The target is a YolD-like protein from Secundilactobacillus.

Target sequence: MKNMLENAELTAIEAYQNNQVIEVDYQENAVTAKLTGLVNFVSDHDYFYLTRHGKVTQIHFQDVLNIDILHKKWWQLQLQTV

Starting antibody Fv, numbered sequentially along each chain: VH: QVKLVESGGGVVQPGRSLRLSCEASGFTVSNSPMHWVRQAPGKGLEWVAVIFKFEGPKYYADSVKGRFTISRDNSKNTVFMQMDSLRAEDTAVYYCHREPPPGSPIKSYWGQGTLVTVSS VL: DIQMTQSPSTLSASVGDRVTITCRASQSIYKALAWYQQKAGKAPKLLIYKASSLQSGVPSRFSGSGSETDFTLTISSLQPDDVATYYCQQDSSIRLTFGQGTKVEIK

Modelled complex:
């Protein structure tokens, strides 16, 4: 649906600009995956990079099932990962 | 007005080290993925390395992996590339390149480049 | 890595001619393709991003088309100021790659 793709992109851009942590549910082939992290790059209308624990994951907007801003800064996430 | 200024190039012998700097203004360097791209004399453009936002990961071209290290100093708003074990094939102009922020009307940011010459 | 193959390597044309440069990716990159112009001694200048979007300040005689693996840069009416080397570049992956370049000359 057009509104979900546009919402995912706008949410990723907002999170990028404010350095906010997001949680993303996305389709990876036939499997649903969930990841939290910092938006590191947004490619207009195509994909974004999400980083967590030194790893970059490329997520295409068309594959996003749900995306939420967690209202945490990236350093708050780092402290919780022991 | 985003500006990137590379420095630290020069002439060095093979096996020596050199450190390049890319001083940024008009944005905070830690808030943007930053790249090094090089161009050998008379040749095309070759991507060399990237450092992602904040404590994000680093990636390197296979040709330089293990010899070059990208880093940054946020207090100086500067990206560095430490180049060790230099070889003749590393001779190039080295450009600093910034990934555009989303929504930016400018979609590509480059410095003027700094020349590295590796010769006996 | 995604290999980018440009054609031709060198192109010679007259002022006013329509010029076409092609770029082929070794795998689908959707529309994650940029075209750069580089004049001697200068940094590359972005012309086209996302395959067909014109960068601000670039003359409208430049246009881009294509998707997936096959892309084209067109100069509708070649001008003397367009003498340069042109590069395509993909940003579909972390490891950016460039085409070999196309040198454009005036007859």
């Amino acid at each position: 649906m057009k509104n979900m793709l546009e919402n995912a992109e706008l949410t990723a851009i907002e999170a990028y600009q404010n350095n906010q942590v997001i949680e993303v549910d996305y389709q990876e082939n036939a499997v649903t995956a969930k990841l939290t992290g910092l938006v590191n790059f947004v490619s207009d209308h195509d994909y974004f990079y999400l980083t967590r624990h030194g790893k970059v994951t490329q997520i295409h907007f068309q594959d996003v099932l749900n995306i939420d801003i967690l209202h945490k800064k990236w350093w708050q996430l780092q402290l919780q990962t022991v | 007005q985003v500006k990137l200024v590379e420095s630290g190039g020069g002439v060095v012998q093979p096996g020596r080290s050199l450190r390049l700097s890319c001083e940024a203004s008009g944005f905070t360097v830690s808030n943007s993925p930053m790249h090094w791209v090089r161009q050998a004399p008379g040749k095309g453009l070759e991507w060399v390395a990237v450092i992602f936002k904040f404590e994000g990961p680093k990636y390197y071209a296979d040709s330089v992996k293990g010899r070059f290290t990208i880093s940054r100093d946020n207090s100086k708003n500067t990206v560095f590339m430490q180049m060790d074990s230099l070889r003749a094939e590393d001779t190039a102009v080295y450009y600093c390149h910034r990934e555009p922020p989303p929504g930016s009307p400018i979609k590509s940011y480059w410095g003027q480049g700094t020349l590295v010459t590796v010769s006996s | 890595d995604i290999q980018m193959t440009q054609s031709p390597s060198t192109l010679s044309a007259s002022v006013g001619d329509r010029v076409t440069i092609t770029c082929r990716a070794s795998q689908s990159i959707y529309k994650a393709l940029a075209w750069y112009q580089q004049k001697a001694g200068k940094a590359p200048k972005l012309l086209i991003y996302k395959a067909s979007s014109l960068q601000s300040g670039v003359p409208s005689r430049f246009s881009g088309s294509g998707s997936e693996t096959d892309f084209t840069l067109t100069i509708s009416s070649l001008q003397p100021d367009d003498v340069a080397t042109y590069y395509c570049q993909q940003d579909s992956s972390i490891r950016l790659t460039f085409g070999q370049g196309t040198k454009v000359e005036i007859k």

Every structure and outcome described here is a computational prediction, not a measurement.

## Design 1

L:K50→E with L:S93→A is predicted to bind far worse. (H: and L: mark the antibody's heavy and light chains; target residues have no prefix.) In the starting design, L:K50 in CDR-L2 forms a salt bridge with D46 and hydrogen-bonds to S43 and the D44 backbone, while L:S93 only grazes Y49. The variant yields no reliable pose. Repulsion between glutamate and this acidic patch is a plausible cause.

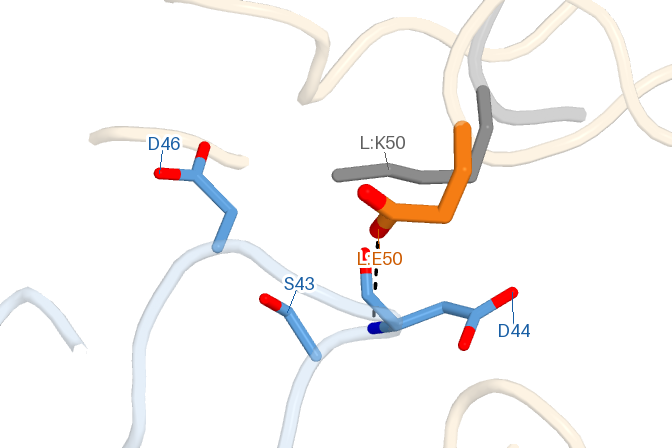
L:K50→E near S43, D44 and D46, with the old side chain gray, the new one orange and target residues blue. Only one of the repeated predictions is pictured each time, with dashes for its possible hydrogen bonds; a bond that most other predictions lack is treated as absent in the text.

## Design 2

With H:F54→T, H:P102→F and L:K50→S, the modelled interaction gets much weaker. Originally, H:F54 rests against N19, L38 and W74, and H:P102 against I13, Y16 and V42. Serine also removes the charge facing D46. No dependable pose emerges, and the three effects cannot be separated.

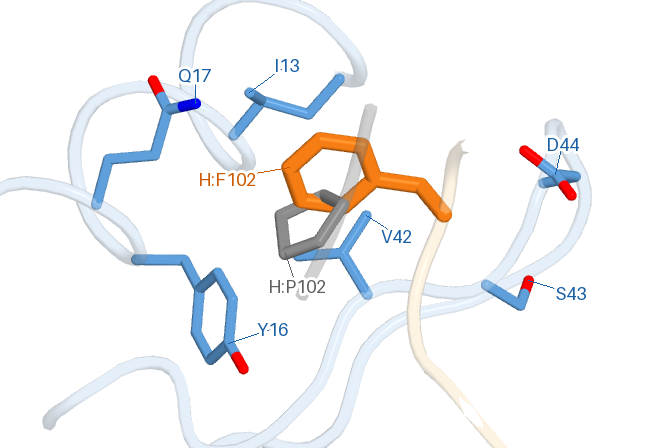
H:P102→F near I13, Y16, V42 and D44.

## Design 3

H:S32→Y, H:F54→W and H:P102→R together rank about level with the start, which is retained. In a shifted pose, H:Y32 meets F41 and H:W54 lies along L38–N40 and T51. H:R102, in CDR-H3, forms salt bridges with E9, D44 and D46. However, H:K53 loses its hydrogen bonds to Y16 and N19, so gains and losses may cancel.

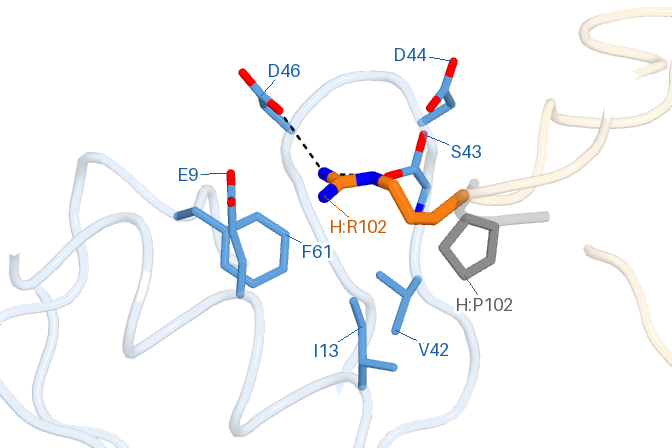
H:P102→R near E9, V42, D44 and D46, with the old binder superimposed on the new pose.

## Design 4

The calculation disfavors H:Y59→L with L:S93→H. Leucine loses the tyrosine's contact with V56, while histidine finds Y47. The pose moves, and the backbone hydrogen bonds from L:D91 to Y47 and L:S92 to Q58 give way to others, apparently without full compensation.

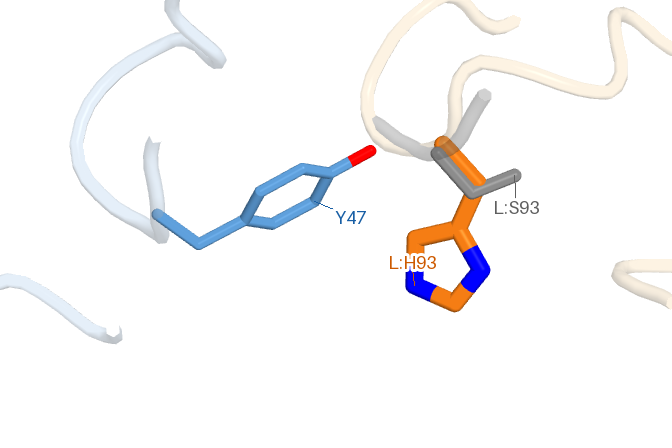
L:S93→H beside Y47, with the old binder superimposed on the new pose.

## Design 5

H:P102→K, L:Y30→R and L:S93→T are together expected to enhance affinity. H:K102 trades the proline's contacts with I13 and Y16 for a salt bridge to E9, and pairs its backbone with that of V42, which requires an amide hydrogen if it acts as the donor. Where L:Y30 leaned on D46, arginine reaches Q62 and forms a salt bridge with D63. The L:T93 backbone bonds to Q58.

The pose shifts too, bringing H:P33 against Y49 and letting H:E99 hydrogen-bond to Y47 and Y49. Charge complementarity probably helps, though no single substitution can be credited. All three carry forward as the best design so far.

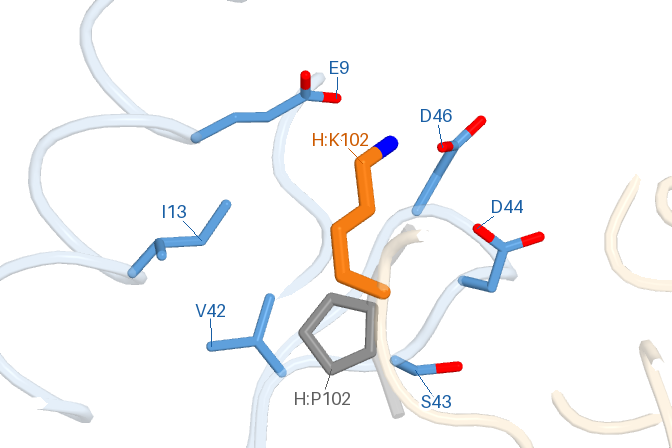
H:P102→K near E9, V42 and D44, with the old binder superimposed on the new pose.

## Design 6

Adding H:E55→Y and L:K50→H ranks worse than design 5. H:Y55 reaches Q78, where glutamate had no lasting contact. L:H50 still hydrogen-bonds to D46, but the lysine's salt bridge and H45 contact are gone. A mostly neutral histidine may be a poor substitute for a full positive charge here.

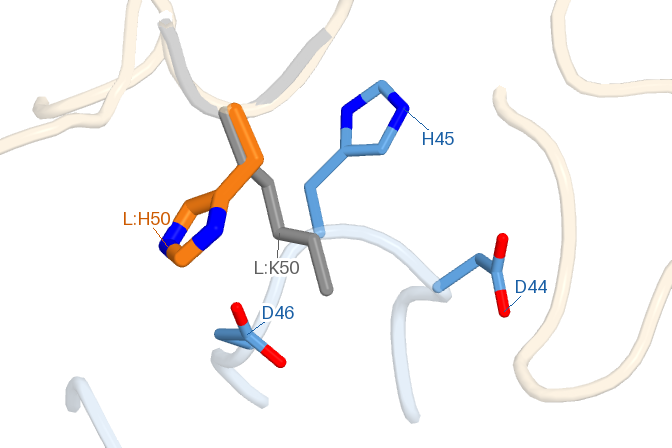
L:K50→H beside D44, H45 and D46.

## Design 7

H:P57→F alone makes the modelled interaction stronger. In design 5, this CDR-H2 proline touches G54 and V56; phenylalanine covers T51 and K55 as well. The broader ring likely buries more of this surface, outweighing a lost contact between H:K53 and N40. The substitution joins the best design so far.

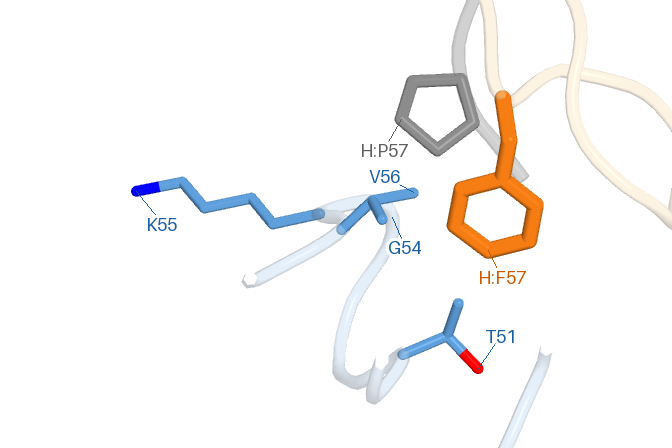
H:P57→F against T51, G54, K55 and V56.

## Design 8

H:N31→M, H:F52→L and L:I94→W are strongly disfavored relative to design 7. H:M31 engages Y16, and L:W94 keeps the isoleucine's partners, Y49 and V56. H:L52, however, holds only N40, giving up the phenylalanine's contacts with Y49 and V56. H:P33 and H:E99 also stop nestling against Y49, suggesting that disruption there outweighs the gains at Y16.

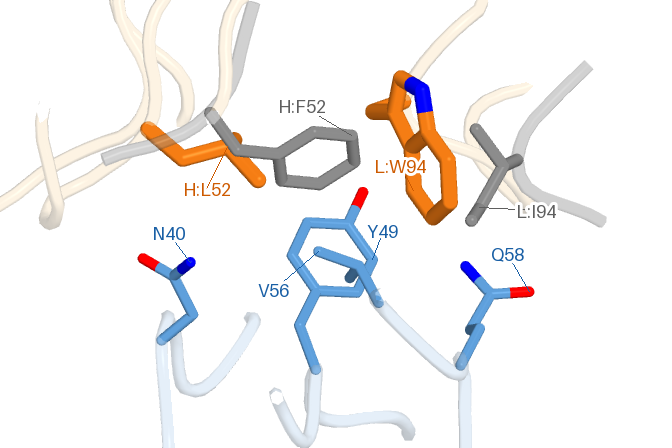
H:F52→L and L:I94→W around N40, Y49 and V56.

## Design 9

The combination H:G103→F, L:D91→N and L:S92→K is expected to reduce affinity. H:F103 reaches I13 but lacks the glycine's backbone hydrogen bond to D44, and H:K107 loses its D44 salt bridge. L:N91 gives up H45 and Y47 while gaining a backbone bond to H60. L:K92 adds a salt bridge to D63, which may be too little to offset the loosening around D44 and H45.

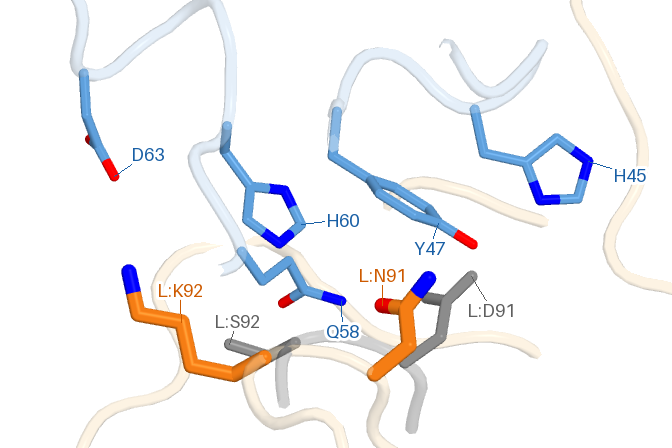
L:D91→N and L:S92→K near H45, Y47, Q58, H60 and D63.

## Design 10

On its own, H:S32→F ranks far worse. The ring settles against F41, which this CDR-H1 serine only brushed, and H:K107 loses its backbone bond to H45. With other contacts gained, these changes do not explain so large a drop. Tyrosine here was part of the neutral design 3, so bulk alone is an uncertain explanation.

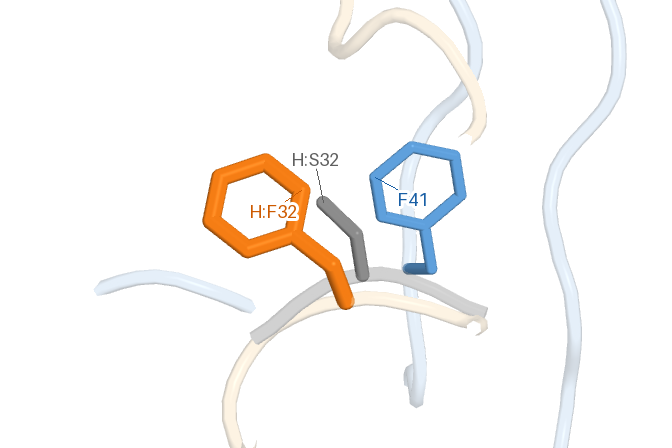
H:S32→F beside F41.

## Design 11

L:I29→V with L:S92→R is predicted to bind better than design 7. Neither residue at L:29 steadily contacts the target. In CDR-L3, where serine skimmed Q58 and H60, L:R92 lies against H60, bonds to it through its backbone and forms a salt bridge with D63. L:I94 gains a backbone bond to Q58. Arginine is the likelier contributor, though valine could act indirectly. Both are kept in the best design so far.

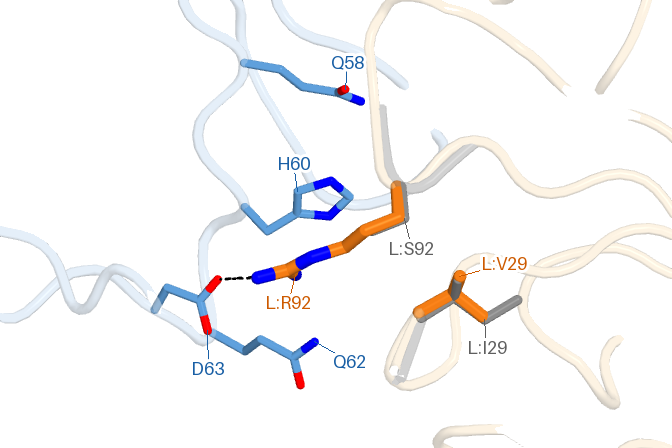
L:S92→R and L:I29→V, with Q58, H60, Q62 and D63.

## Design 12

H:Y59→W and H:K107→Q make the modelled interaction much weaker than in design 11. Tryptophan still touches V56 but lacks the tyrosine's hydrogen bond to its backbone. Glutamine loses the lysine's D44 salt bridge and H45 backbone bond, leaving no stable contact. Either loss of polar anchoring could be responsible.

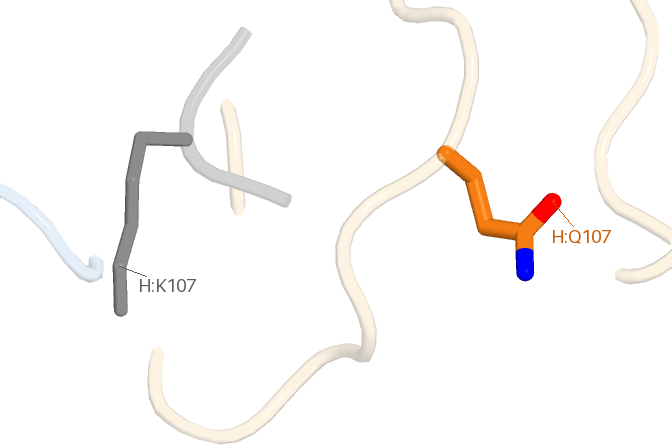
H:K107→Q, with the old binder superimposed on the new pose and no target residue near enough to draw.

## Design 13

A large loss of affinity is predicted for H:E99→F with L:T93→V. The glutamate sits against F41 and Y49 and hydrogen-bonds to Y47 and Y49; phenylalanine contacts H45 instead. L:V93 lacks the threonine's backbone bond to Q58. Despite its aromatic surroundings, H:99 seems to need an acceptor for the tyrosine hydroxyls.

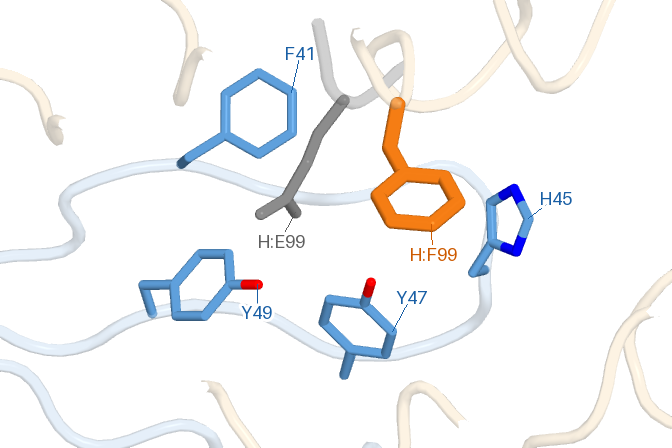
H:E99→F among F41, H45, Y47 and Y49.

## Design 14

The single substitution H:F52→W is strongly disfavored. Tryptophan keeps Y49 and V56 and adds N40, but neighboring H:Y59 no longer rests on V56. The larger ring may crowd this cluster, although the contacts explain the size of the drop poorly.

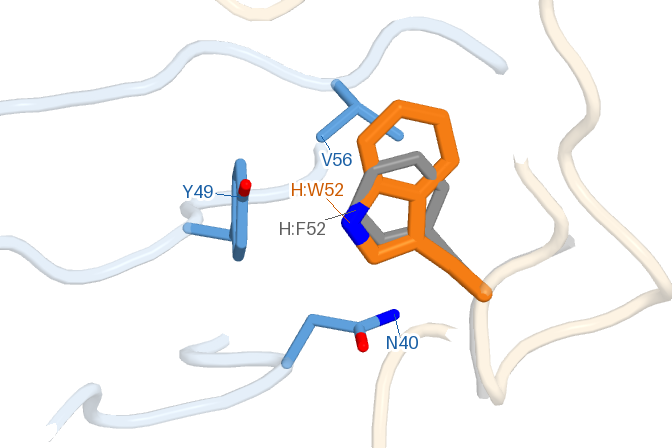
H:F52→W beside N40, Y49 and V56.

## Design 15

H:P33→F is predicted to bind much worse. The proline fits against F41 and Y49, whereas the variant cannot be placed on the target with confidence. Phenylalanine may be too large for the space, or CDR-H1 may depend on proline's rigidity.

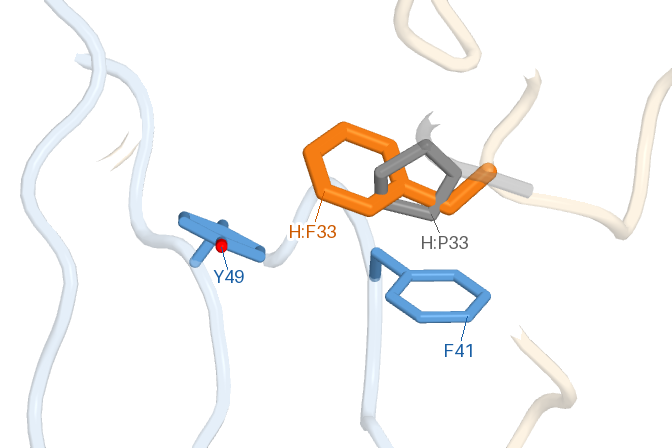
H:P33→F beside F41 and Y49.

## Design 16

H:E99→L with L:D91→E ranks far below design 11. Leucine only skims F41, H45 and Y47, losing the hydrogen bonds to Y47 and Y49. The longer L:E91 keeps the aspartate's bonds to H45 and Q58 and adds one to Y47, but H:P100 and H:K102 lose close contacts. As in design 13, removing the H:99 carboxylate is the likely cost.

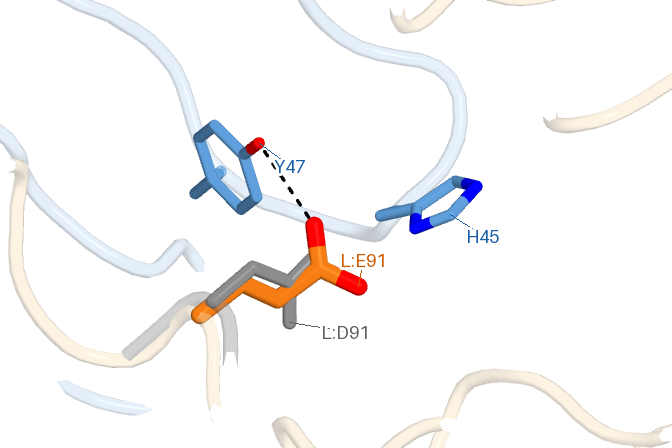
L:D91→E beside H45 and Y47.

## What the predictions favor

Design 11 is best overall and ranks far above the start, with a confidently predicted interface. It carries H:P57→F, H:P102→K, L:I29→V, L:Y30→R, L:S92→R and L:S93→T.

Final sequence: VH: QVKLVESGGGVVQPGRSLRLSCEASGFTVSNSPMHWVRQAPGKGLEWVAVIFKFEGFKYYADSVKGRFTISRDNSKNTVFMQMDSLRAEDTAVYYCHREPPKGSPIKSYWGQGTLVTVSS VL: DIQMTQSPSTLSASVGDRVTITCRASQSVRKALAWYQQKAGKAPKLLIYKASSLQSGVPSRFSGSGSETDFTLTISSLQPDDVATYYCQQDRTIRLTFGQGTKVEIK

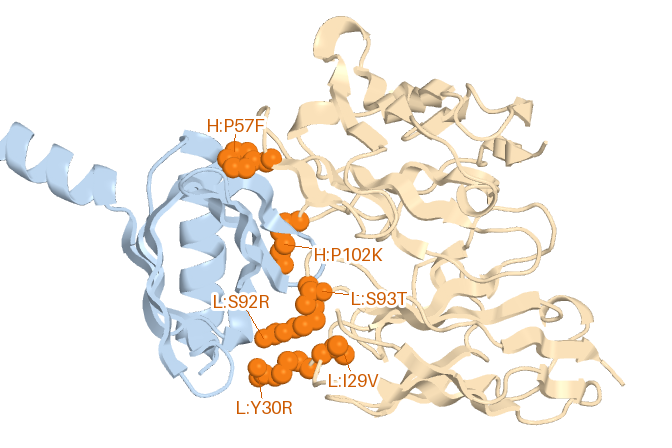
The final complex, with the target pale blue, the binder pale orange and side chains changed from the start as orange spheres.

The predictions favor positive side chains facing the target's acids: H:K102 at E9, H:K107 at D44, L:K50 at D46, and L:R30 and L:R92 at D63. They also favor closely fitted nonpolar groups on the target's strands, with H:P33 against F41 and Y49, H:F52 and L:I94 against Y49 and V56, and H:F57 over T51 and G54–V56. Hydrogen bonds complete the interface, from H:E99 to Y47 and Y49, H:Y59 to V56, H:G103 to D44, and CDR-L3 to H45, Q58 and H60.

The clearest changes to avoid are phenylalanine at H:32 or H:33 and tryptophan at H:52, each strongly disfavored alone. Designs that remove the charge at L:50 or H:107, put a hydrophobic residue at H:99 or replace H:Y59 also rank worse, though those substitutions always appear alongside others.